The target is an ArsR family transcriptional regulator from Desulfosporosinus.

Target sequence: MEEQIISMKSDFFKALAHPTRVRILERLAKNNEEVCVCELIEDLGVEQSNLSQHLSILRKQQIITSTKVGLRVMYRIKYPEVLTILENVQKILAQQFREGEAMMRHLAER

Starting nanobody, numbered sequentially along the chain: QVQLQESGGGLVQAGDSLRLSCAASGRTDDLSMMGWFRQAPGKEREFVAGIYSYLGWKHYADFVKGRFTISRDNVKNTVYLQMNSLKPEDTAVYYCAAALRSGYNGRPEDYDYWGQGTQVTVSS

Computed backbone of the complex, before any changes:
Amino acid sequence: MEEQIISMKSDFFKALAHPTRVRILERLAKNNEEVCVCELIEDLGVEQSNLSQHLSILRKQQIITSTKVGLRVMYRIKYPEVLTILENVQKILAQQFREGEAMMRHLAER
Amino acid sequence: QVQLQESGGGLVQAGDSLRLSCAASGRTDDLSMMGWFRQAPGKEREFVAGIYSYLGWKHYADFVKGRFTISRDNVKNTVYLQMNSLKPEDTAVYYCAAALRSGYNGRPEDYDYWGQGTQVTVSS
């Protein structure tokens, strides 16, 4: 059970680990509502087949979900905790930049 | 340490608008989210709106339904709540709140810092 859960966590992170998939998630999170496939194609500027592959990876891990509204397929982030993960990554990167700037300033004052 | 100071409350008539402000001071870099709660007499404090500190994403309670808008001025470290089409049931003390690195779920227990509150009264 514990080893199985570790593997599931690894698969979850692998699903996040691609620039196009991060862009998809941030676009979905921006509205915090459903977004149609056509808007994702337009906003991200990626080929439809490439987008479809990335959406499938995210859906398989239940990171996003879809619903049909008329003839359109709408996507959204399934769990709000995914937004918190993305926010925390941004916060970590911001801290790393601040630490790097402080180190460069220290060295320049020598 | 973060200190939060609300302003902009008051007495208005139904259908009016108000803009609440919350100025944050101190170590605001540690915050992951800021938001607004409200508490009417005899009721529990309830979530109104939140905004993520780094990515700027917004979240609203269902009762807001497009009437309220949260925004942030990153230069002033100030969060705003624009409240339009106010109703008597919006009468409450409105609290600014901020959360550290914890995950968001809209519960008061998840917030680490609170303002003193500002009264909003909407007469019919």

Every structure and outcome here comes from computed predictions, with nothing measured at the bench.

The first step changes the binder by D29E/D30E/Y54G/R101N. Y54, in the CDR2 loop, lies against target E87, Q90, K91 and A94; D29 and D30 meet target R98 and K91, and R101 has no stable partner. Predicted association is strongly disfavored relative to the starting design, which remains the incumbent. The variant has no reliable placement on the target. Stripping a broad ring off the target helix is a plausible cause, though the other changes may contribute.

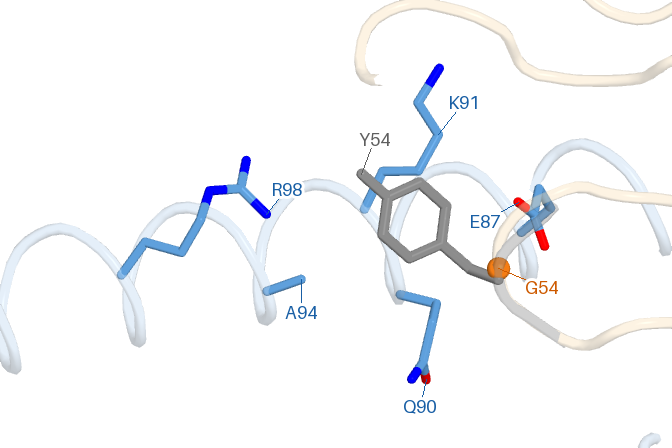
Y54G beside target E87, Q90, K91 and A94, with the old side chain gray, the new one orange and target residues blue. The close-ups each come from a single predicted structure, whose polar contacts are dashed; only those that persist from model to model count as bonds in the text.

Next comes L55I/S102A/Y104H. Binder L55 rests on target L86, E87 and Q90, while S102 and Y104 in CDR3 graze target T84. Judged against the incumbent, the modelled hold is looser, and the changes are dropped. I55 adds target L83, A102 settles against target T84 and E87, and H104 loses steady contact. With packing mostly gained, the contacts do not readily explain the decline.

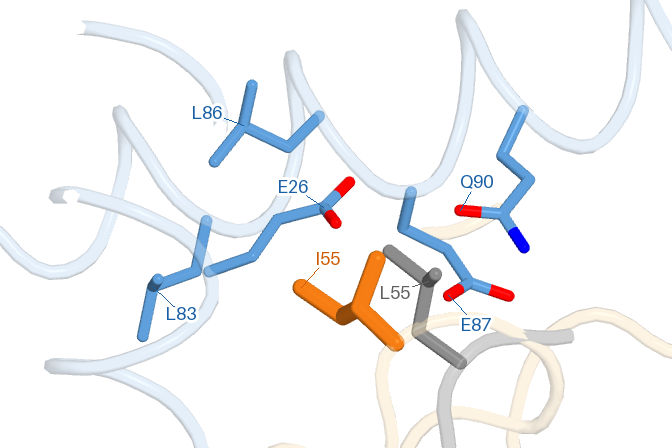
L55I among target L83, L86, E87 and Q90.

S32A/Y54F/L55G/G103M alters both CDR2 residues lying on target E87 and Q90, along with S32, which brushes target E87, N88 and K91, and G103, which skims target T84. This binder is predicted to underperform the incumbent by a wide margin, and no dependable bound structure emerges. Losing the leucine side chain or the tyrosine hydroxyl could each matter.

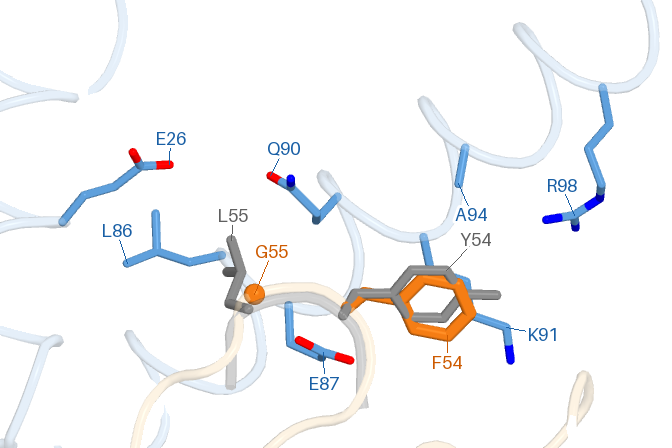
Y54F/L55G with target L86, E87, Q90, K91 and A94.

In L31K/Y52F/Y54N/L100V, the two leucines sit at the edge of target K91. Y52 contacts target L83 and E87 and hydrogen-bonds to T84, and Y54 covers the target helix from E87 to A94. The changes leave the computed hold far looser, with no trustworthy pose. Asparagine probably cannot cover the surface that tyrosine does, but its effect is not isolated.

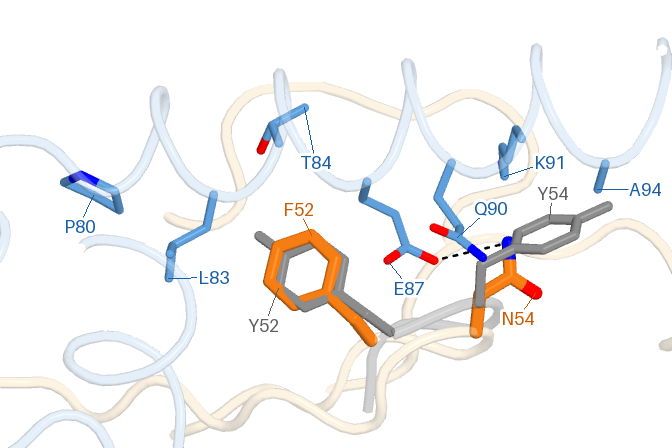
Y52F/Y54N facing target L83, T84, E87, Q90 and K91.

Still working from the starting design, D29Q/Y52F/S102A replaces the aspartate against target R98, the tyrosine bonded to target T84 and the serine grazing that same threonine. With these changes the binder is predicted to bind more tightly, and it becomes the incumbent. Q29 stays on target R98, F52 gives up the hydrogen bond but keeps target L83 and E87, and A102 presses against T84. Nonpolar groups may suit the leucine and the threonine methyl in this patch, although no single change can claim the gain.

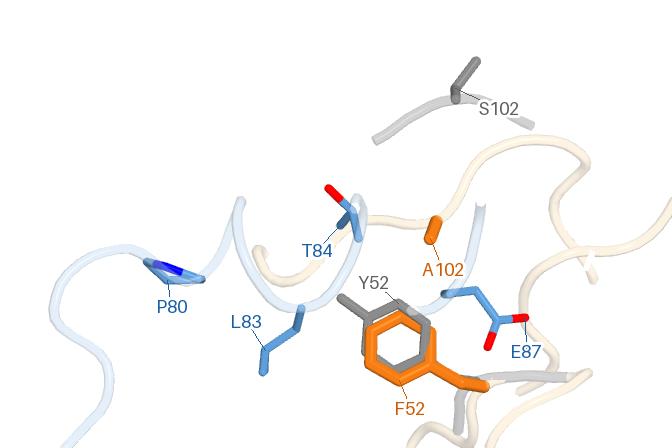
Y52F/S102A around target P80, L83, T84 and E87.

The next step is L31I/L55I/W57G. L31 brushes target K91, L55 sits on target L86, E87 and Q90, and the large W57 ring spans target E26, A29, L83 and L86. Predicted association is on par with the incumbent, which stays. I31 has no steady contact and G57 only skims target A29 and K30, but I55 reaches target L83. Backbone hydrogen bonds also appear from binder Y54 to target Q90 and from binder K58 to target A29, so gains and losses may cancel.

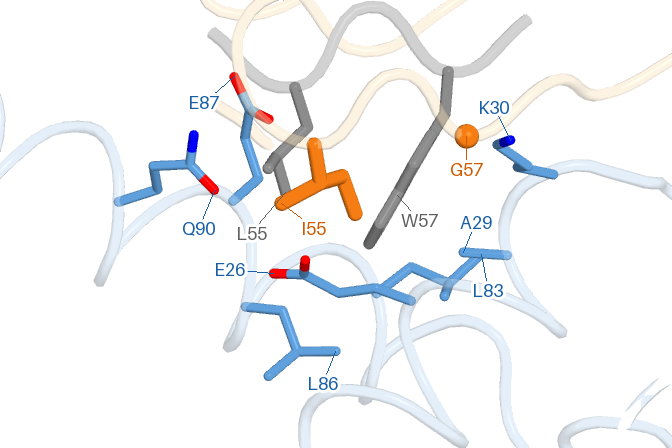
L55I/W57G with target E26, A29, K30, L83 and L86.

L55I is then tried alone, swapping the leucine on target L86, E87 and Q90 for its isomer. The modelled hold is firmer than the incumbent's, and the change is carried forward. I55 retains those contacts and the backbone hydrogen bond to target E87 while adding L83, and binder Y54 gains a backbone bond to target Q90. Isoleucine branches closer to the backbone, which appears to fit this helix surface better. Its companions in the earlier steps may have masked that benefit.

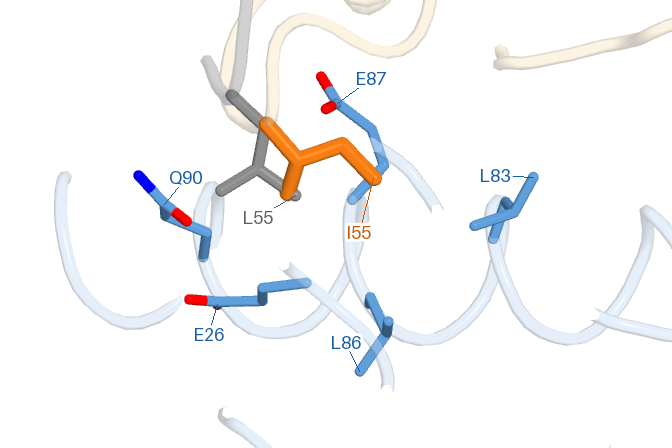
L55I against target L83, L86, E87 and Q90.

F52I/S53D/Y54R rewrites a stretch of CDR2. F52 lies on target L83, T84 and E87, S53 makes a backbone hydrogen bond to E87, and Y54 makes backbone bonds to E87 and Q90 while covering the helix. The variant is predicted to fall far short of the incumbent, and cannot be placed with confidence. Likely liabilities are the loss of both aromatic rings and a new negative charge near target E87.

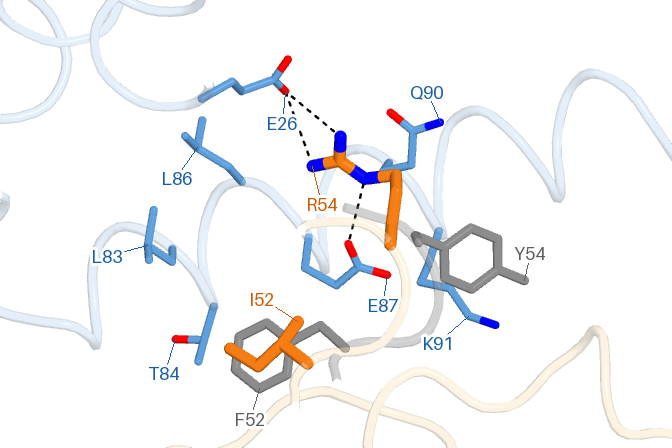
F52I/Y54R near target L83, T84, E87, Q90 and K91.

Next is S53W/W57G/K58M/G103R. S53 bonds through the backbone to target E87, and W57 now touches target A29, N32 and L83, with a hydrogen bond to N32. K58 grazes target N31 and N32, and G103 has no steady partner. The changes leave the predicted hold tighter, making this the new incumbent.

M58 forms a backbone-to-backbone hydrogen bond with target A29 and leans on K30, while binder framework residue Y60 meets target N32. W53 keeps the bond to target E87, R103 only brushes target T84, and binder Y104 loses target E81. A bond from position 58 to target A29 also accompanied W57G earlier, suggesting that removing the ring lets the backbones approach. The gain still belongs to the combination.

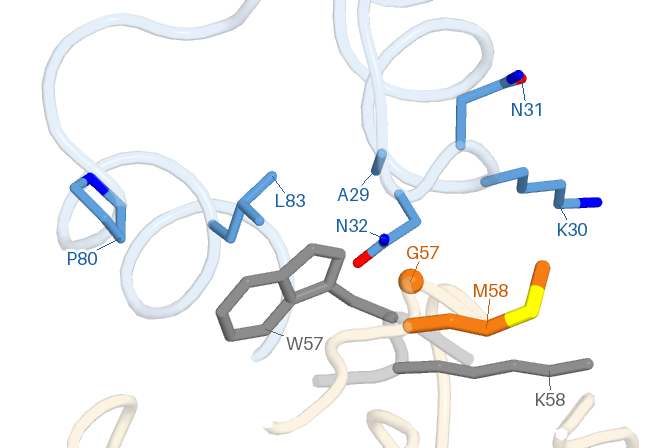
W57G/K58M beside target A29, K30, N31 and N32.

M58F/R103L/Y104R replaces the methionine on target K30, the arginine near target T84 and the tyrosine now resting on target P80. The binder is expected to bind as before, so the incumbent stays. F58 and L103 repeat their predecessors' contacts. R104 adds target L83 as I55 loses it, and Y60 gains a backbone bond to target N32. Position 58 may tolerate the swap because its bond to target A29 uses only main-chain atoms.

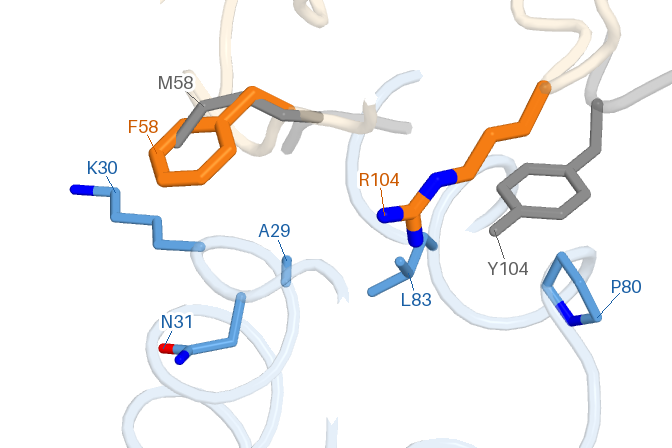
M58F/Y104R with target A29, K30, P80 and L83.

S32R/Y54F/H59R changes a serine now hydrogen-bonded to target K91, the tyrosine lying across target E87 to A94, and a histidine just reaching target N32. Computed association is heavily disfavored relative to the incumbent, and the pose is uncertain. An arginine beside target K91 could bring both crowding and charge repulsion, so the missing tyrosine hydroxyl need not be the cause.

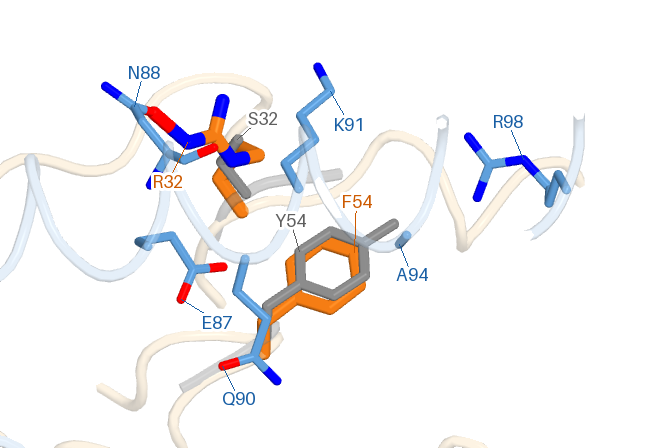
S32R/Y54F near target E87, N88, Q90 and K91.

Y104M alone exchanges the CDR3 ring on target P80 for a flexible, nonpolar chain. Judged against the incumbent, the predicted hold is neither firmer nor looser, and tyrosine is retained. M104 touches target P80 and L83, as arginine did, suggesting that several large side chains can serve here.

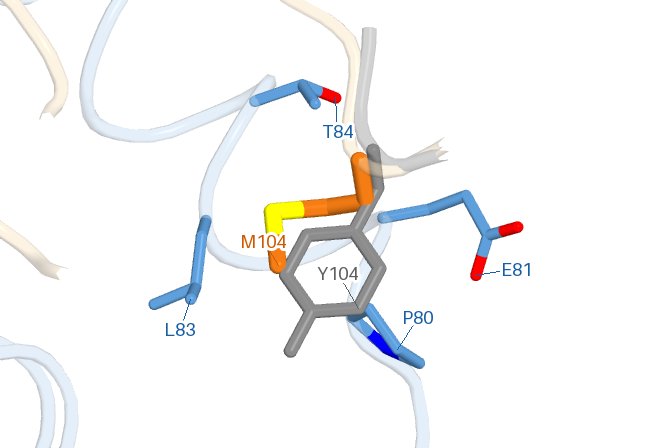
Y104M beside target P80, E81, L83 and T84.

In L31F/Y54R/G57Y, L31 lightly touches target E87 and K91, Y54 covers target E87, Q90, K91 and A94, and G57 skims target A29. This binder greatly underperforms the incumbent in the prediction. R54 forms a salt bridge with target E87, but loses A94 and the backbone bond to Q90, and sits near the like charge of target R98. Y57 contacts target A29 and L83, while the backbone bonds of binder W53 and M58 disappear and I55 leaves target Q90. The salt bridge seems a poor trade for this network, and a ring at 57 may again hold the backbones apart.

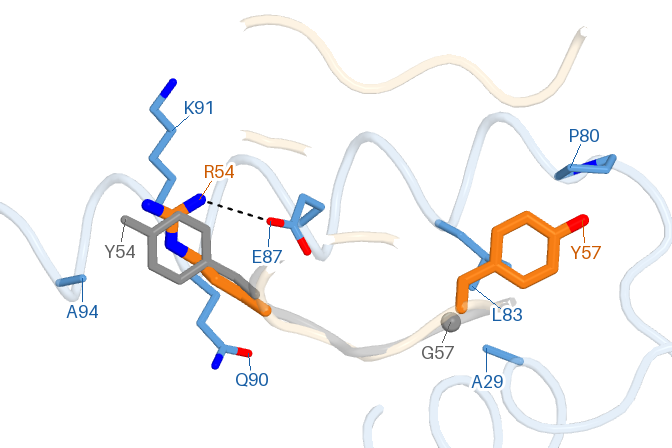
Y54R/G57Y with target A29, L83, E87, Q90 and A94.

G57D puts an acid in place of the glycine next to target A29. It leaves the modelled hold far looser, with no convincing bound arrangement. Since tryptophan was accommodated here earlier, size alone is an unlikely explanation. More probably, a carboxylate is costly near nonpolar target A29 and L83 and acidic E26.

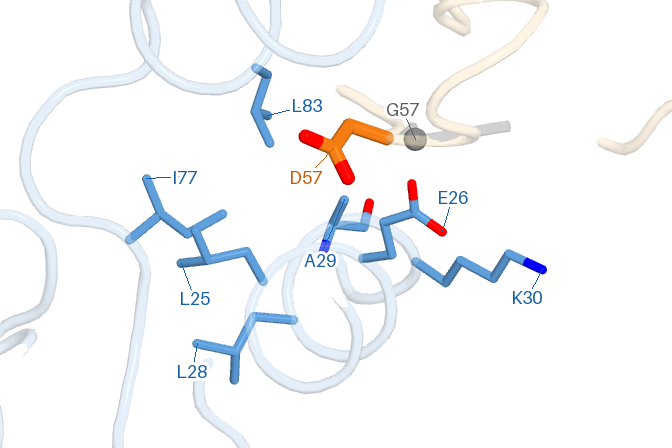
G57D laid onto the earlier design's pose, near target E26, A29, K30 and L83.

Q29D/I55T/M58T alters the glutamine on target R98, the isoleucine on target L83, L86, E87 and Q90, and the methionine on target K30. The resulting binder is predicted to bind much more loosely. D29 gains a salt bridge to target R98 and T55 a hydrogen bond to target E87, but T55 loses L83. T58 keeps its backbone bond while losing target K30. The new polar contacts apparently fail to repay the lost packing.

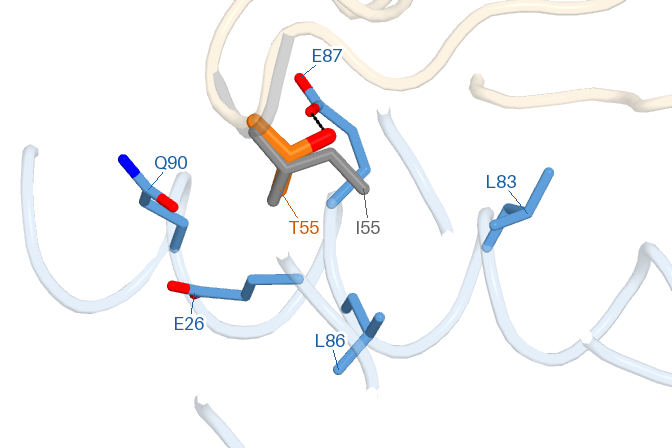
I55T among target L83, L86, E87 and Q90.

In D30E/L31A/L100F/A102V, D30 and L100 make backbone hydrogen bonds to target K91, L31 grazes target E87 and K91, and A102 fits against target T84 and E87. Predicted association is strongly disfavored relative to the incumbent. E30 and V102 preserve their contacts, but F100 loses its bond, binder F52 leaves target T84, and I55 stops packing against target E87. Bulkier CDR3 side chains may nudge CDR2 out of position, though the changes cannot be separated.

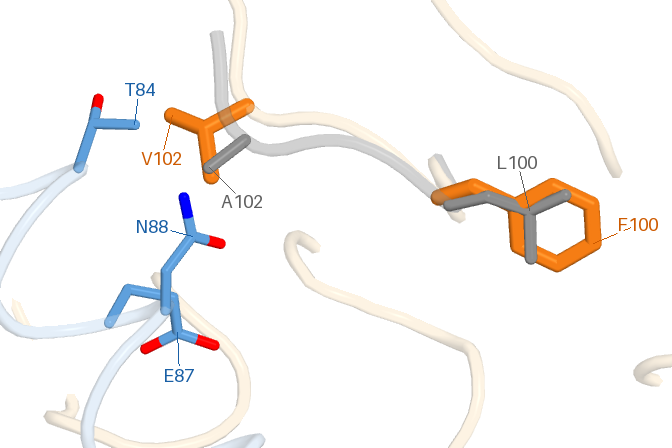
L100F/A102V facing target T84, E87 and N88.

F52L replaces the ring on target L83, T84 and E87 with a smaller hydrophobe. The computed hold is about as firm as the incumbent's, so phenylalanine stays. L52 retains target L83 and E87 but not T84, and binder A102 slips off target E87. Nonpolar coverage seems to matter more here than aromaticity.

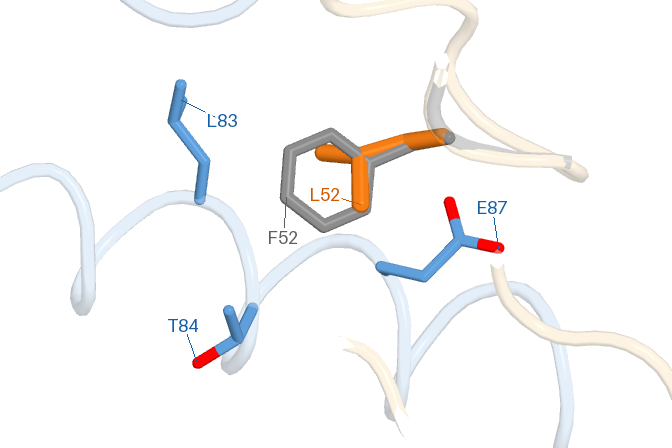
F52L against target L83, T84 and E87.

Q29D/I55T/R103L changes the glutamine on target R98, the isoleucine spanning target L83 to Q90 and the arginine brushing target T84. This binder is predicted to underperform the incumbent and is set aside. D29 again forms its salt bridge, and T55 again trades target L83 for a hydrogen bond to E87. L103 remains peripheral, while binder Y104 picks up target L83. The decline is smaller than with Q29D/I55T/M58T, which could reflect keeping M58 or adding L103. Threonine at 55 is a reasonable suspect in both, but it always comes with Q29D.

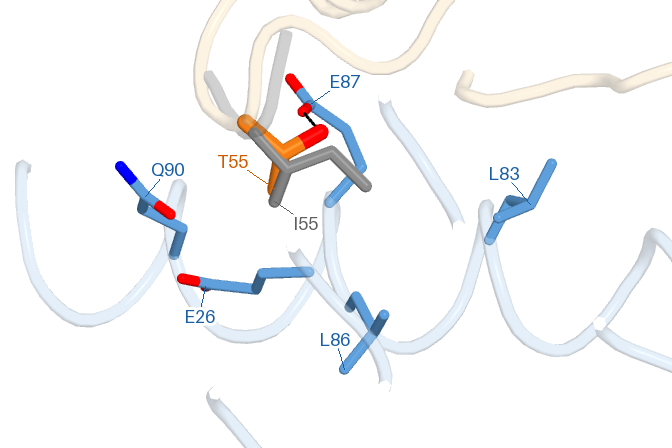
I55T beside target L83, L86, E87 and Q90.

The best design overall carries D29Q/Y52F/S53W/L55I/W57G/K58M/S102A/G103R. It is predicted to bind far better than the starting nanobody, with a confidently modelled interface.

Final sequence: QVQLQESGGGLVQAGDSLRLSCAASGRTQDLSMMGWFRQAPGKEREFVAGIFWYIGGMHYADFVKGRFTISRDNVKNTVYLQMNSLKPEDTAVYYCAAALRARYNGRPEDYDYWGQGTQVTVSS

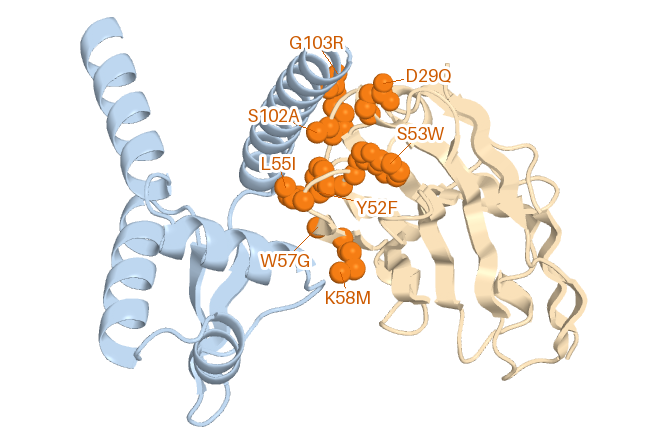
The whole final complex, with the target pale blue, the binder pale orange and side chains that differ from the start as orange spheres.

The predictions favor a binder that lays CDR2 along the target helix from L83 to A94, with positions 53 to 55 making backbone hydrogen bonds to target E87. Position 52 suits a hydrophobe such as phenylalanine or leucine, and at 55 isoleucine is preferred to leucine. Tyrosine is the safe choice at 54: every variant replacing it fares far worse, though always with other changes alongside.

Around that core, the favored design pairs glycine at 57 with methionine or phenylalanine at 58, bonding to the backbone of target A29 and covering K30. It keeps a small alanine at 102 against target T84, glutamine at 29 on target R98, and binder D30, S32 and L100 bonded to target K91. Positions 103 and 104 appear more forgiving. The predictions argue against aspartate at 57, and against combinations that shrink 55, crowd target K91 or give up close packing for an extra salt bridge or hydrogen bond.